A minibinder for an Actinomycetota phosphatase

A leucine on a helix of the target, a phosphatase from Actinomycetota, sits at the centre of this site, offering the starting binder both a nonpolar side chain and a backbone hydrogen bond. All structures and binding effects described here are predicted by computation, and none is measured.

Target sequence: MSQKLRGKWALGIQPRDLIWIIKDQLAICERPGGYGTNHRKVRRQEEVIWLRENDFHCIVSICSAPHNLHSYEELGMPYRHYPLLTSTDLDGWCATFFSELNSLLSGGQRIVVHAEDVGDQIVSVMGAYLRWLGVVEESTEAVSLIERLTNRRLEPASRALIFRAHEFAR

Starting binder, 68 residues: MLEKIAKLVQNAPPPDMIKLLQIVRRIIRKLKKNSSGSSDESSMSPDDREDIEILKSLLKQLKRRMIQ

Predicted complex (target, then binder):
């Protein structure tokens, strides 16, 4: 018999800045465990366990690097990684990312997407996704919607992806 | 046909709503394309135009349920 630990570790701790983008189906959050020099292994483990115990099917990372992503699967959470760098070709990246995210969600699965933090990058990607999906048609309405959902104001330069979202439909 | 789609939208559990949104949007695109191969509403039959308006209303219902 395996002697796996049980008890309080099975409950975990909610990831920071967890925000629902599509009610009960799609959330975003800060990188499990924290980002930069604040990252802690034990916190990462507890936050991944929380996601598992709250019926999240898959963790989707858009972090530029694959650091510690393998630990998600070790804790029983499948993951996918779509690294987004400043040098990334956004046309190809968005076409792939939106199509893949939509495939996961259309299966009825609960999904969380994380970056390093919940900043303009992930917020603009989510606003563009909602527009791409057809939840909101107009670009200014998509900006207003995602700012309201996340309680954040997007810098003007960060809105460009949302304005371009119609280019990735199909 | 539209009555069946309306009932599906009305009764959809949360996991099905994204799929239904895309199905309804696809139907709208097909109706616009079938009217002379363009999206010019002046060439569209009154029945197709009415169907599109009903489908747009169903999209609005789905969007309200999907977003807080």
């Amino acid at each position: 018999m395996s002697q796996k630990l049980r008890g309080k570790w099975a409950l975990g701790i909610q990831p920071r800045d967890l925000i629902w983008i599509i009610k009960d189906q799609l959330a975003i959050c800060e990188r499990p465990g924290g980002y930069g020099t604040n990252h802690r292994k034990v916190r990462r483990q507890e936050e991944v366990i929380w996601l598992r115990e709250n019926d999240f099917h898959c963790i989707v990372s858009i972090c530029s690097a694959p650091h510690n992503l393998h630990s998600y699967e070790e804790l029983g959470m499948p993951y996918r990684h779509y690294p987004l760098l400043t040098s990334t070709d956004l046309d190809g990246w968005c076409a792939t990312f939106f199509s893949e995210l939509n495939s996961l969600l259309s299966g009825g699965q609960r999904i969380v997407v994380h970056a390093e933090d919940v900043g303009d990058q992930i917020v603009s990607v989510m606003g563009a996704y909602l527009r791409w999906l057809g939840v909101v048609e107009e670009s200014t309405e998509a900006v207003s919607l995602i700012e309201r959902l996340t309680n954040r104001r997007l810098e003007p330069a960060s809105r460009a992806l949302i304005f371009r979202a119609h280019e990735f439909a199909r | 046909m539209l009555e069946k789609i309306a009932k599906l939208v009305q009764n959809a559990p949360p996991p099905d709503m994204i799929k239904l949104l895309q199905i309804v949007r696809r139907i709208i695109r097909k109706l616009k394309k079938n009217s002379s191969g363009s999206s010019d509403e002046s060439s569209m039959s009154p029945d197709d135009r009415e169907d599109i308006e009903i489908l747009k209303s169903l999209l609005k219902q789905l969007k309200r349920r999907m977003i807080q």

That leucine is target L133. The binder lays its second helix across it, while the end of the third helix and a short tail reach target I22, K23, L130, V135, R148 and L149. Each trial modifies the best design so far, called the parent.

Trial 1. P15A replaces a proline early in the binder's second helix that rests against target G108. The variant ranks better and becomes the parent. A15 keeps the same contact, so the gain may come from a backbone freed of the proline ring and better suited to a helix.

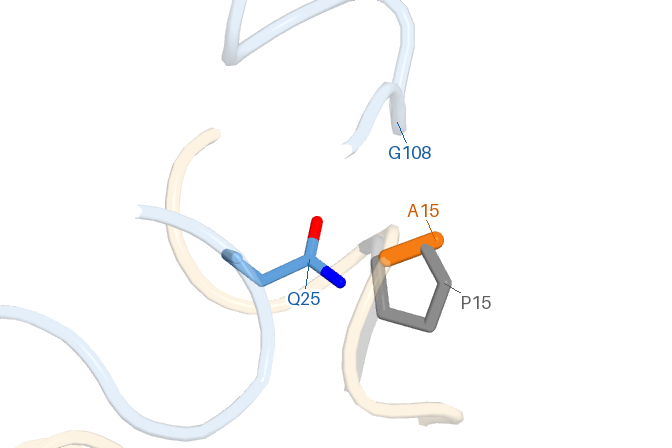
P15A beside target Q25 and G108, with the old side chain gray, the new one orange and target residues blue. The close-ups each come from a single predicted structure, whose polar contacts are dashed; the description keeps to bonds found in a majority of the models.

Trial 2. I18R, L21K and I67L alter the binder's nonpolar face. I18 touches target I22, L105 and L133; L21 touches target L133 and V135; and I67, in the tail, meets target L130, V135 and L149. The result is a far poorer predicted binder. It has no reliable placement on the target, perhaps because long, charged side chains are costly to bury on this nonpolar patch.

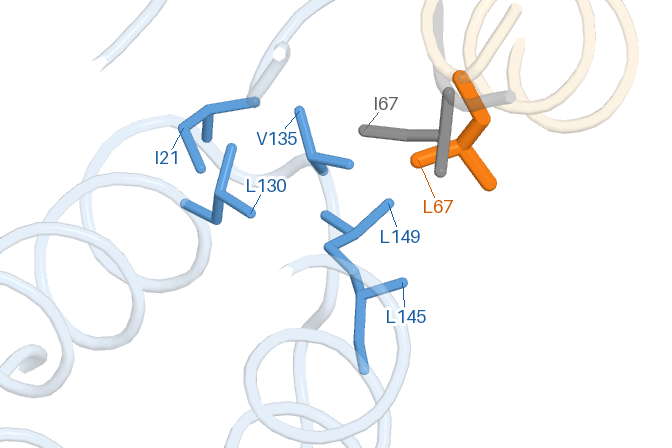
I67L, with the variant overlaid on the parent's pose, near target I21, L130, V135, L145 and L149.

Trial 3. A15S adds a hydroxyl to the binder alanine lying against target G108. The ranking hardly moves, and the parent stays. S15 makes the same contact, suggesting that the hydroxyl adds little here.

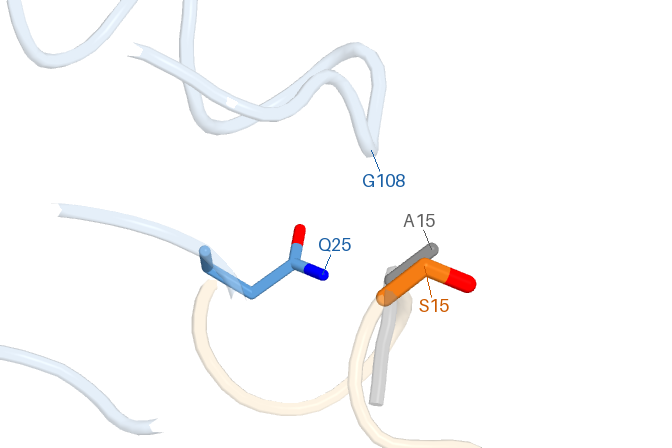
A15S beside target Q25 and G108.

Trial 4. L21I, I67L and Q68D come together. In the parent, L21 covers target L133 and V135, I67 meets target L130, V135 and L149, and the terminal Q68 leans on target K23. This combination ranks far worse. No dependable pose emerges, so contacts cannot explain the loss, though even swapping leucine and isoleucine moves a branch point and could spoil a close fit.

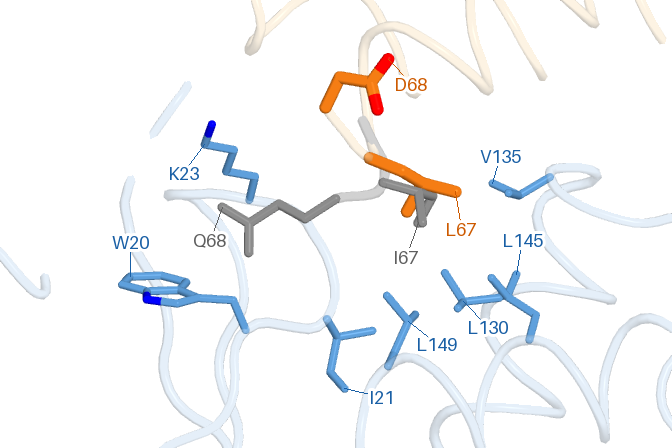
I67L and Q68D with target W20, I21, K23, L130, V135, L145 and L149.

Trial 5. A15V, K63E and Q68S replace binder residues touching target G108, V135 and K23, respectively. The variant is a much poorer predicted binder. V15 and E63 keep their neighbours, but S68 only grazes target K23. Binder I18 loses target I22, and binder R29 approaches the like-charged target R170. The shorter terminal side chain or the charge reversal in the third helix could be responsible.

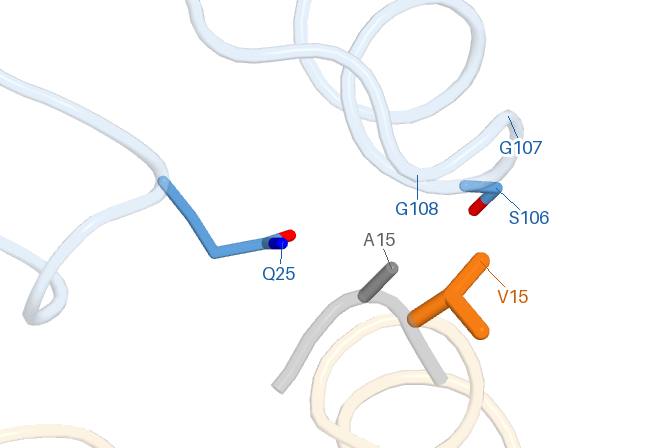
A15V near target Q25, S106, G107 and G108.

Trial 6. The replacements are K19Y, L21M and Q68R. Binder K19 brushes target S106, L21 lies on target L133 and V135, and Q68 rests against target K23. The design ranks far worse than the parent. Y19 and M21 preserve the old contacts, while R68 scarcely reaches target K23. Repulsion between those positive side chains is a plausible cause, though it is not tested alone.

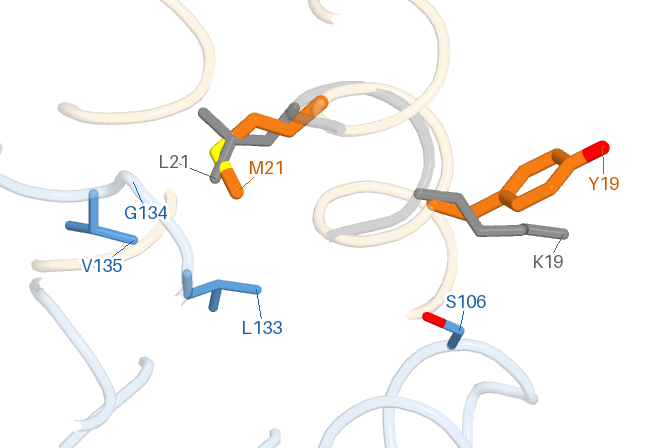
L21M and K19Y with target S106, L133, G134 and V135.

Trial 7. P14F, K19R and Q68Y enlarge binder residues that skim target Q25, skim target S106 and lean on target K23, respectively. A far poorer predicted binder results. F14 gains contact with target I22, K23 and Q25, but R19 stays marginal and Y68 only brushes target K23 and R148. Binder A15, I18 and I67 lose target G108, I22 and L149, respectively, so the added bulk may displace existing packing.

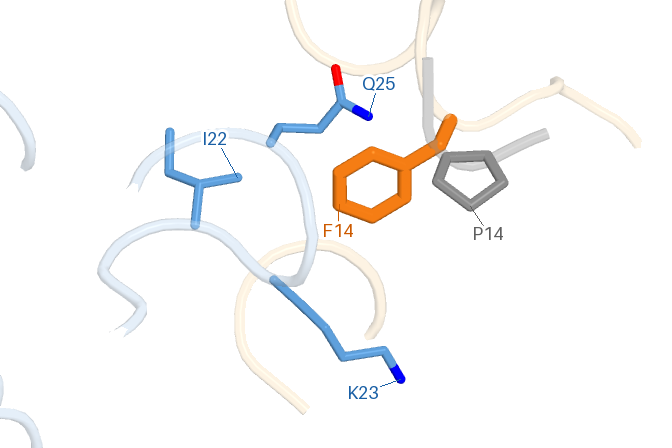
P14F beside target I22, K23 and Q25.

Trial 8. A15K puts a long, charged side chain where the binder's alanine touches target G108. It ranks about level with the parent and is not kept. K15 still meets the glycine, and its charged end probably reaches into solvent.

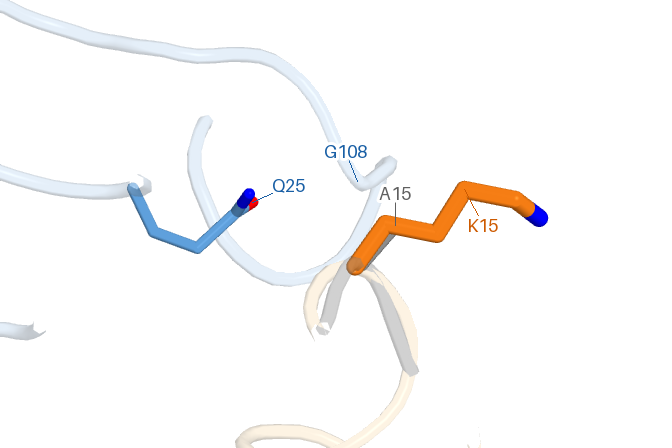
A15K beside target Q25 and G108.

Trial 9. L21M, Q22Y and K63Y change both contacting helices of the binder. L21 touches target L133 and V135, Q22 touches target L133 and hydrogen-bonds to target S106, and K63 lies along target V135. The variant ranks far worse. Its position on the target is uncertain; the tyrosine rings may be too bulky for spaces that held flexible side chains.

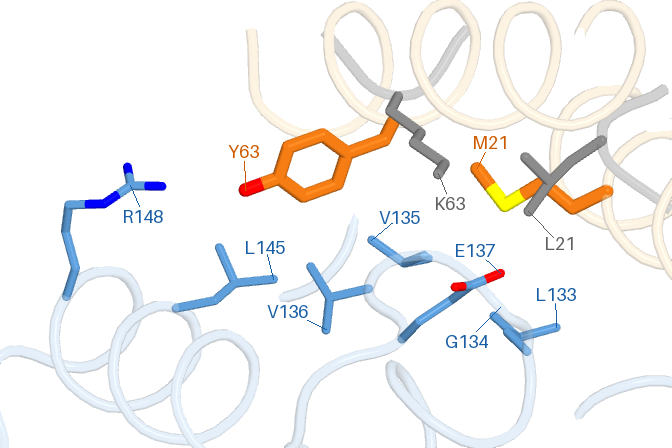
K63Y and L21M with target L133, G134, V135, V136, E137, L145 and R148.

Trial 10. A15I, I18W and I67Y all add volume. Binder A15 meets target G108, I18 meets target I22, L105 and L133, and I67 meets target L130, V135 and L149. This is a much poorer predicted binder. It finds no trustworthy pose, possibly because aromatic rings overfill the isoleucines' sites.

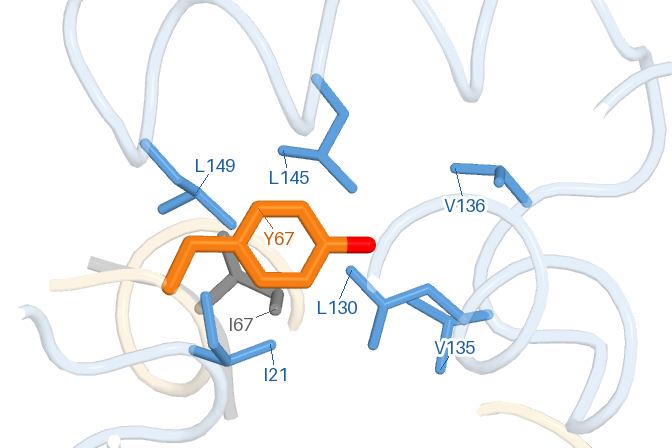
I67Y among target I21, L130, V135, V136, L145 and L149.

Trial 11. P14H and M66I replace a binder proline grazing target Q25 and a third-helix methionine that touches target I22 and shares a backbone hydrogen bond with target K23. The pair ranks worse. H14 bonds to the backbone of target K23, while I66 touches target I22 and V135 but loses its own backbone bond. Binder K63 gains a salt bridge to target E137, yet binder I18, L21 and Q22 each lose some packing. Either replacement may shift how the binder sits.

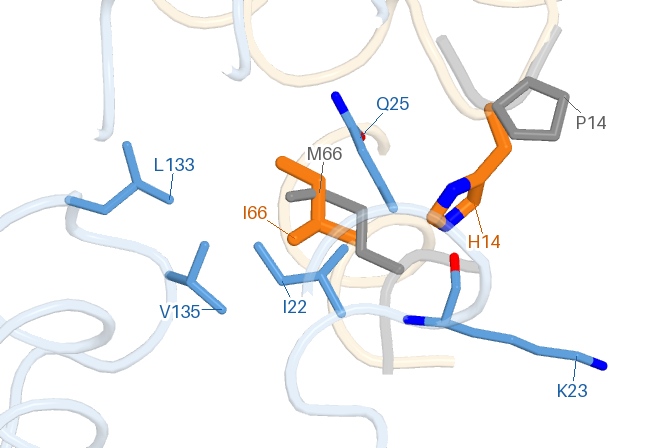
M66I and P14H with target I22, K23, Q25, L133 and V135.

Trial 12. I18V and R25H shorten side chains on the binder's second helix. I18 touches target I22, L105 and L133, while R25 bonds to the backbone of target L133, touches target G134 and forms a salt bridge with target E137. The variant is a better predicted binder, and both replacements carry forward. V18 keeps target L105 and L133, and H25 rests on target G134 and bonds to its backbone, without the salt bridge. The backbone of binder Q68 bonds to target R148, although binder R29 nears the like-charged target R170. Smaller side chains may let the helix settle more closely, but neither replacement can be credited alone.

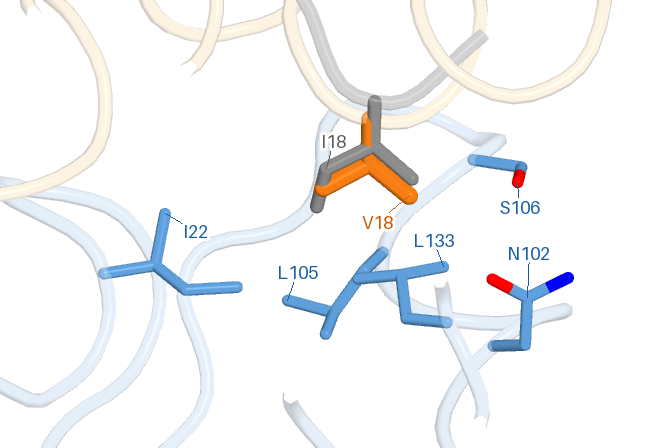
I18V with target I22, N102, L105, S106 and L133.

Trial 13. K19R keeps the positive charge on a binder residue that just reaches target S106. The ranking is essentially unchanged, so lysine stays. R19 contacts the serine more fully while binder I67 loses target L149, and these small effects may cancel.

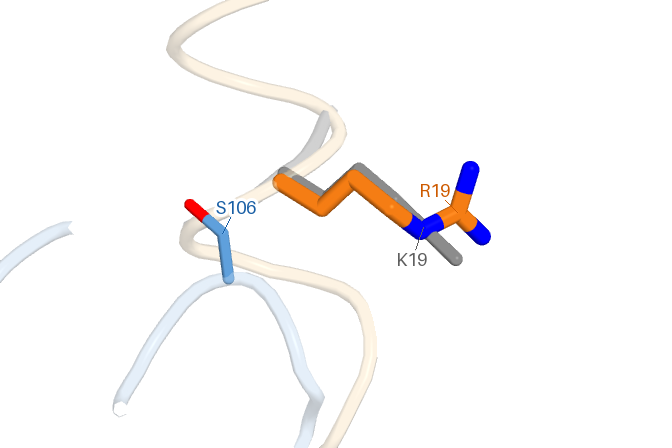
K19R beside target S106.

Trial 14. P14I, K19L and I67L replace binder residues that graze target Q25, graze target S106, and lie against target V135 and L149, respectively. The design ranks far worse. None of the new residues holds a consistent contact, and binder Q68 loses target K23. Every trial replacing I67 has fared badly, which suggests that its shape matters, although it never changes alone.

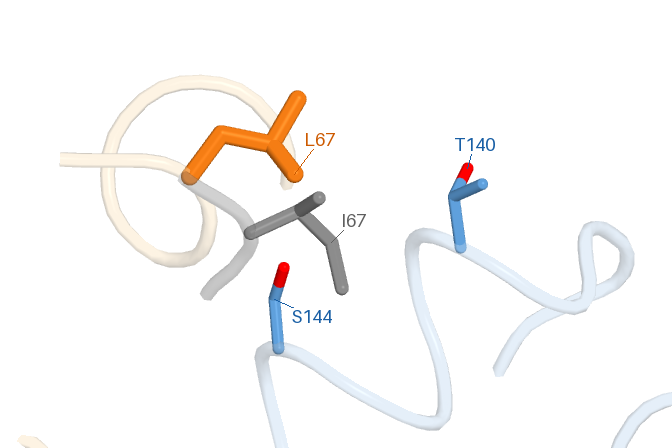
I67L, with the parent overlaid on the variant's pose, shown with target T140 and S144.

Trial 15. L21Q, Q22S and I28V all fall on the binder's second helix. L21 touches target L133 and V135, Q22 touches target L133, and I28 has no lasting target contact. The variant ranks better and becomes the parent. Q21 retains the leucine's packing and adds hydrogen bonds to the backbones of target L133 and G134. S22 bonds to target N102, and V28 stays out of contact. Binder H25 moves its bond to the backbone of target L133, V18 gains target I22, K19 settles on target S106, and R29 no longer crowds the charge of target R170. Satisfying exposed backbone while keeping the packing is a likely benefit, though the replacements are not separated.

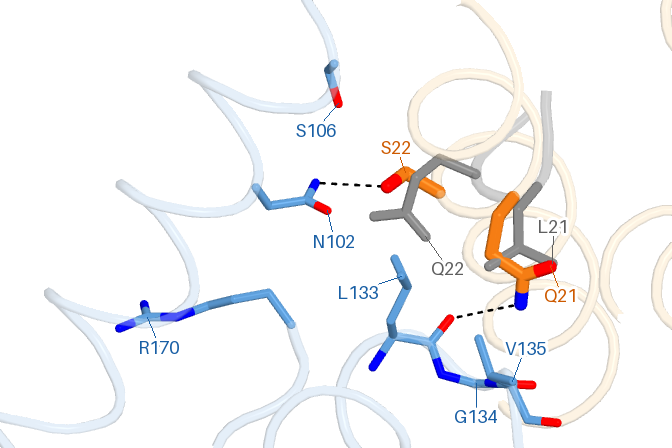
L21Q and Q22S with target N102, S106, L133, G134, V135 and R170.

Trial 16. The replacements are M17W, K19R and I52V. Binder K19 touches target S106, while M17 in the second helix and I52 in the third make no regular target contact. The variant is neither a clearly better nor a poorer predicted binder, and the parent stands. W17 reaches target K23, R19 keeps target S106, V52 stays clear, and binder P14 meets target Q25. These gains may be offset as binder R29 loses target A169 and binder K63 loses a salt bridge with target E141.

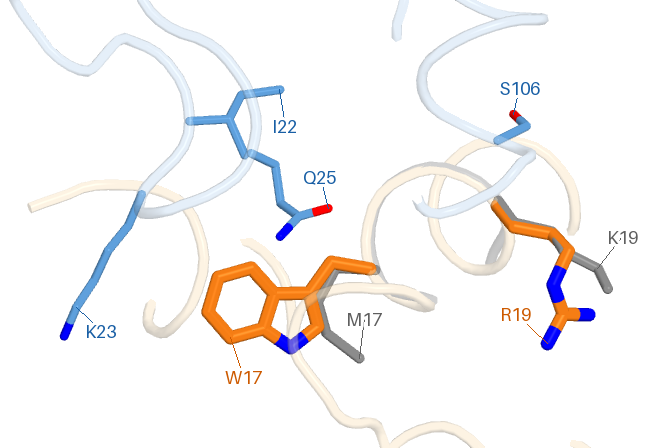
M17W and K19R with target I22, K23, Q25 and S106.

The best design comes from trial 15. It carries P15A, I18V, L21Q, Q22S, R25H and I28V, ranks far better than the start, and has a confidently predicted interface.

Final sequence: MLEKIAKLVQNAPPADMVKLQSIVHRIVRKLKKNSSGSSDESSMSPDDREDIEILKSLLKQLKRRMIQ

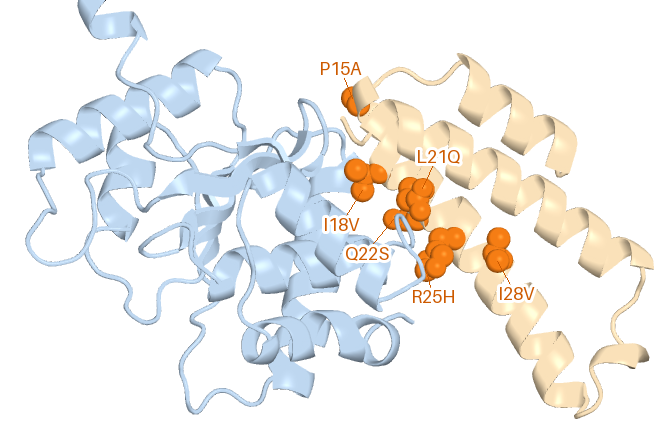
The final complex, with the target pale blue, the binder pale orange and side chains that differ from the start as orange spheres.

The predictions favor a binder that covers target L133 and V135 with modestly sized side chains and hydrogen-bonds to the backbone beside them. On the binder's second helix, that means a compact nonpolar V18, a Q21 that both packs and bonds, a small polar S22 facing target N102, and H25 at the target backbone. Binder position 15 does better with alanine than proline and accepts serine or lysine, while position 19 takes lysine or arginine about equally.

At the binder's far end, the predictions favor keeping K63 against target V135 and E141, M66 against target I22 and K23, I67 among target L130, V135 and L145, and Q68 beside target K23 and R148. They disfavor designs that replace these residues, put positive charges at binder positions 18 and 21, or crowd the main contacts with large aromatic rings, although each of these warnings rests on replacements made in combination.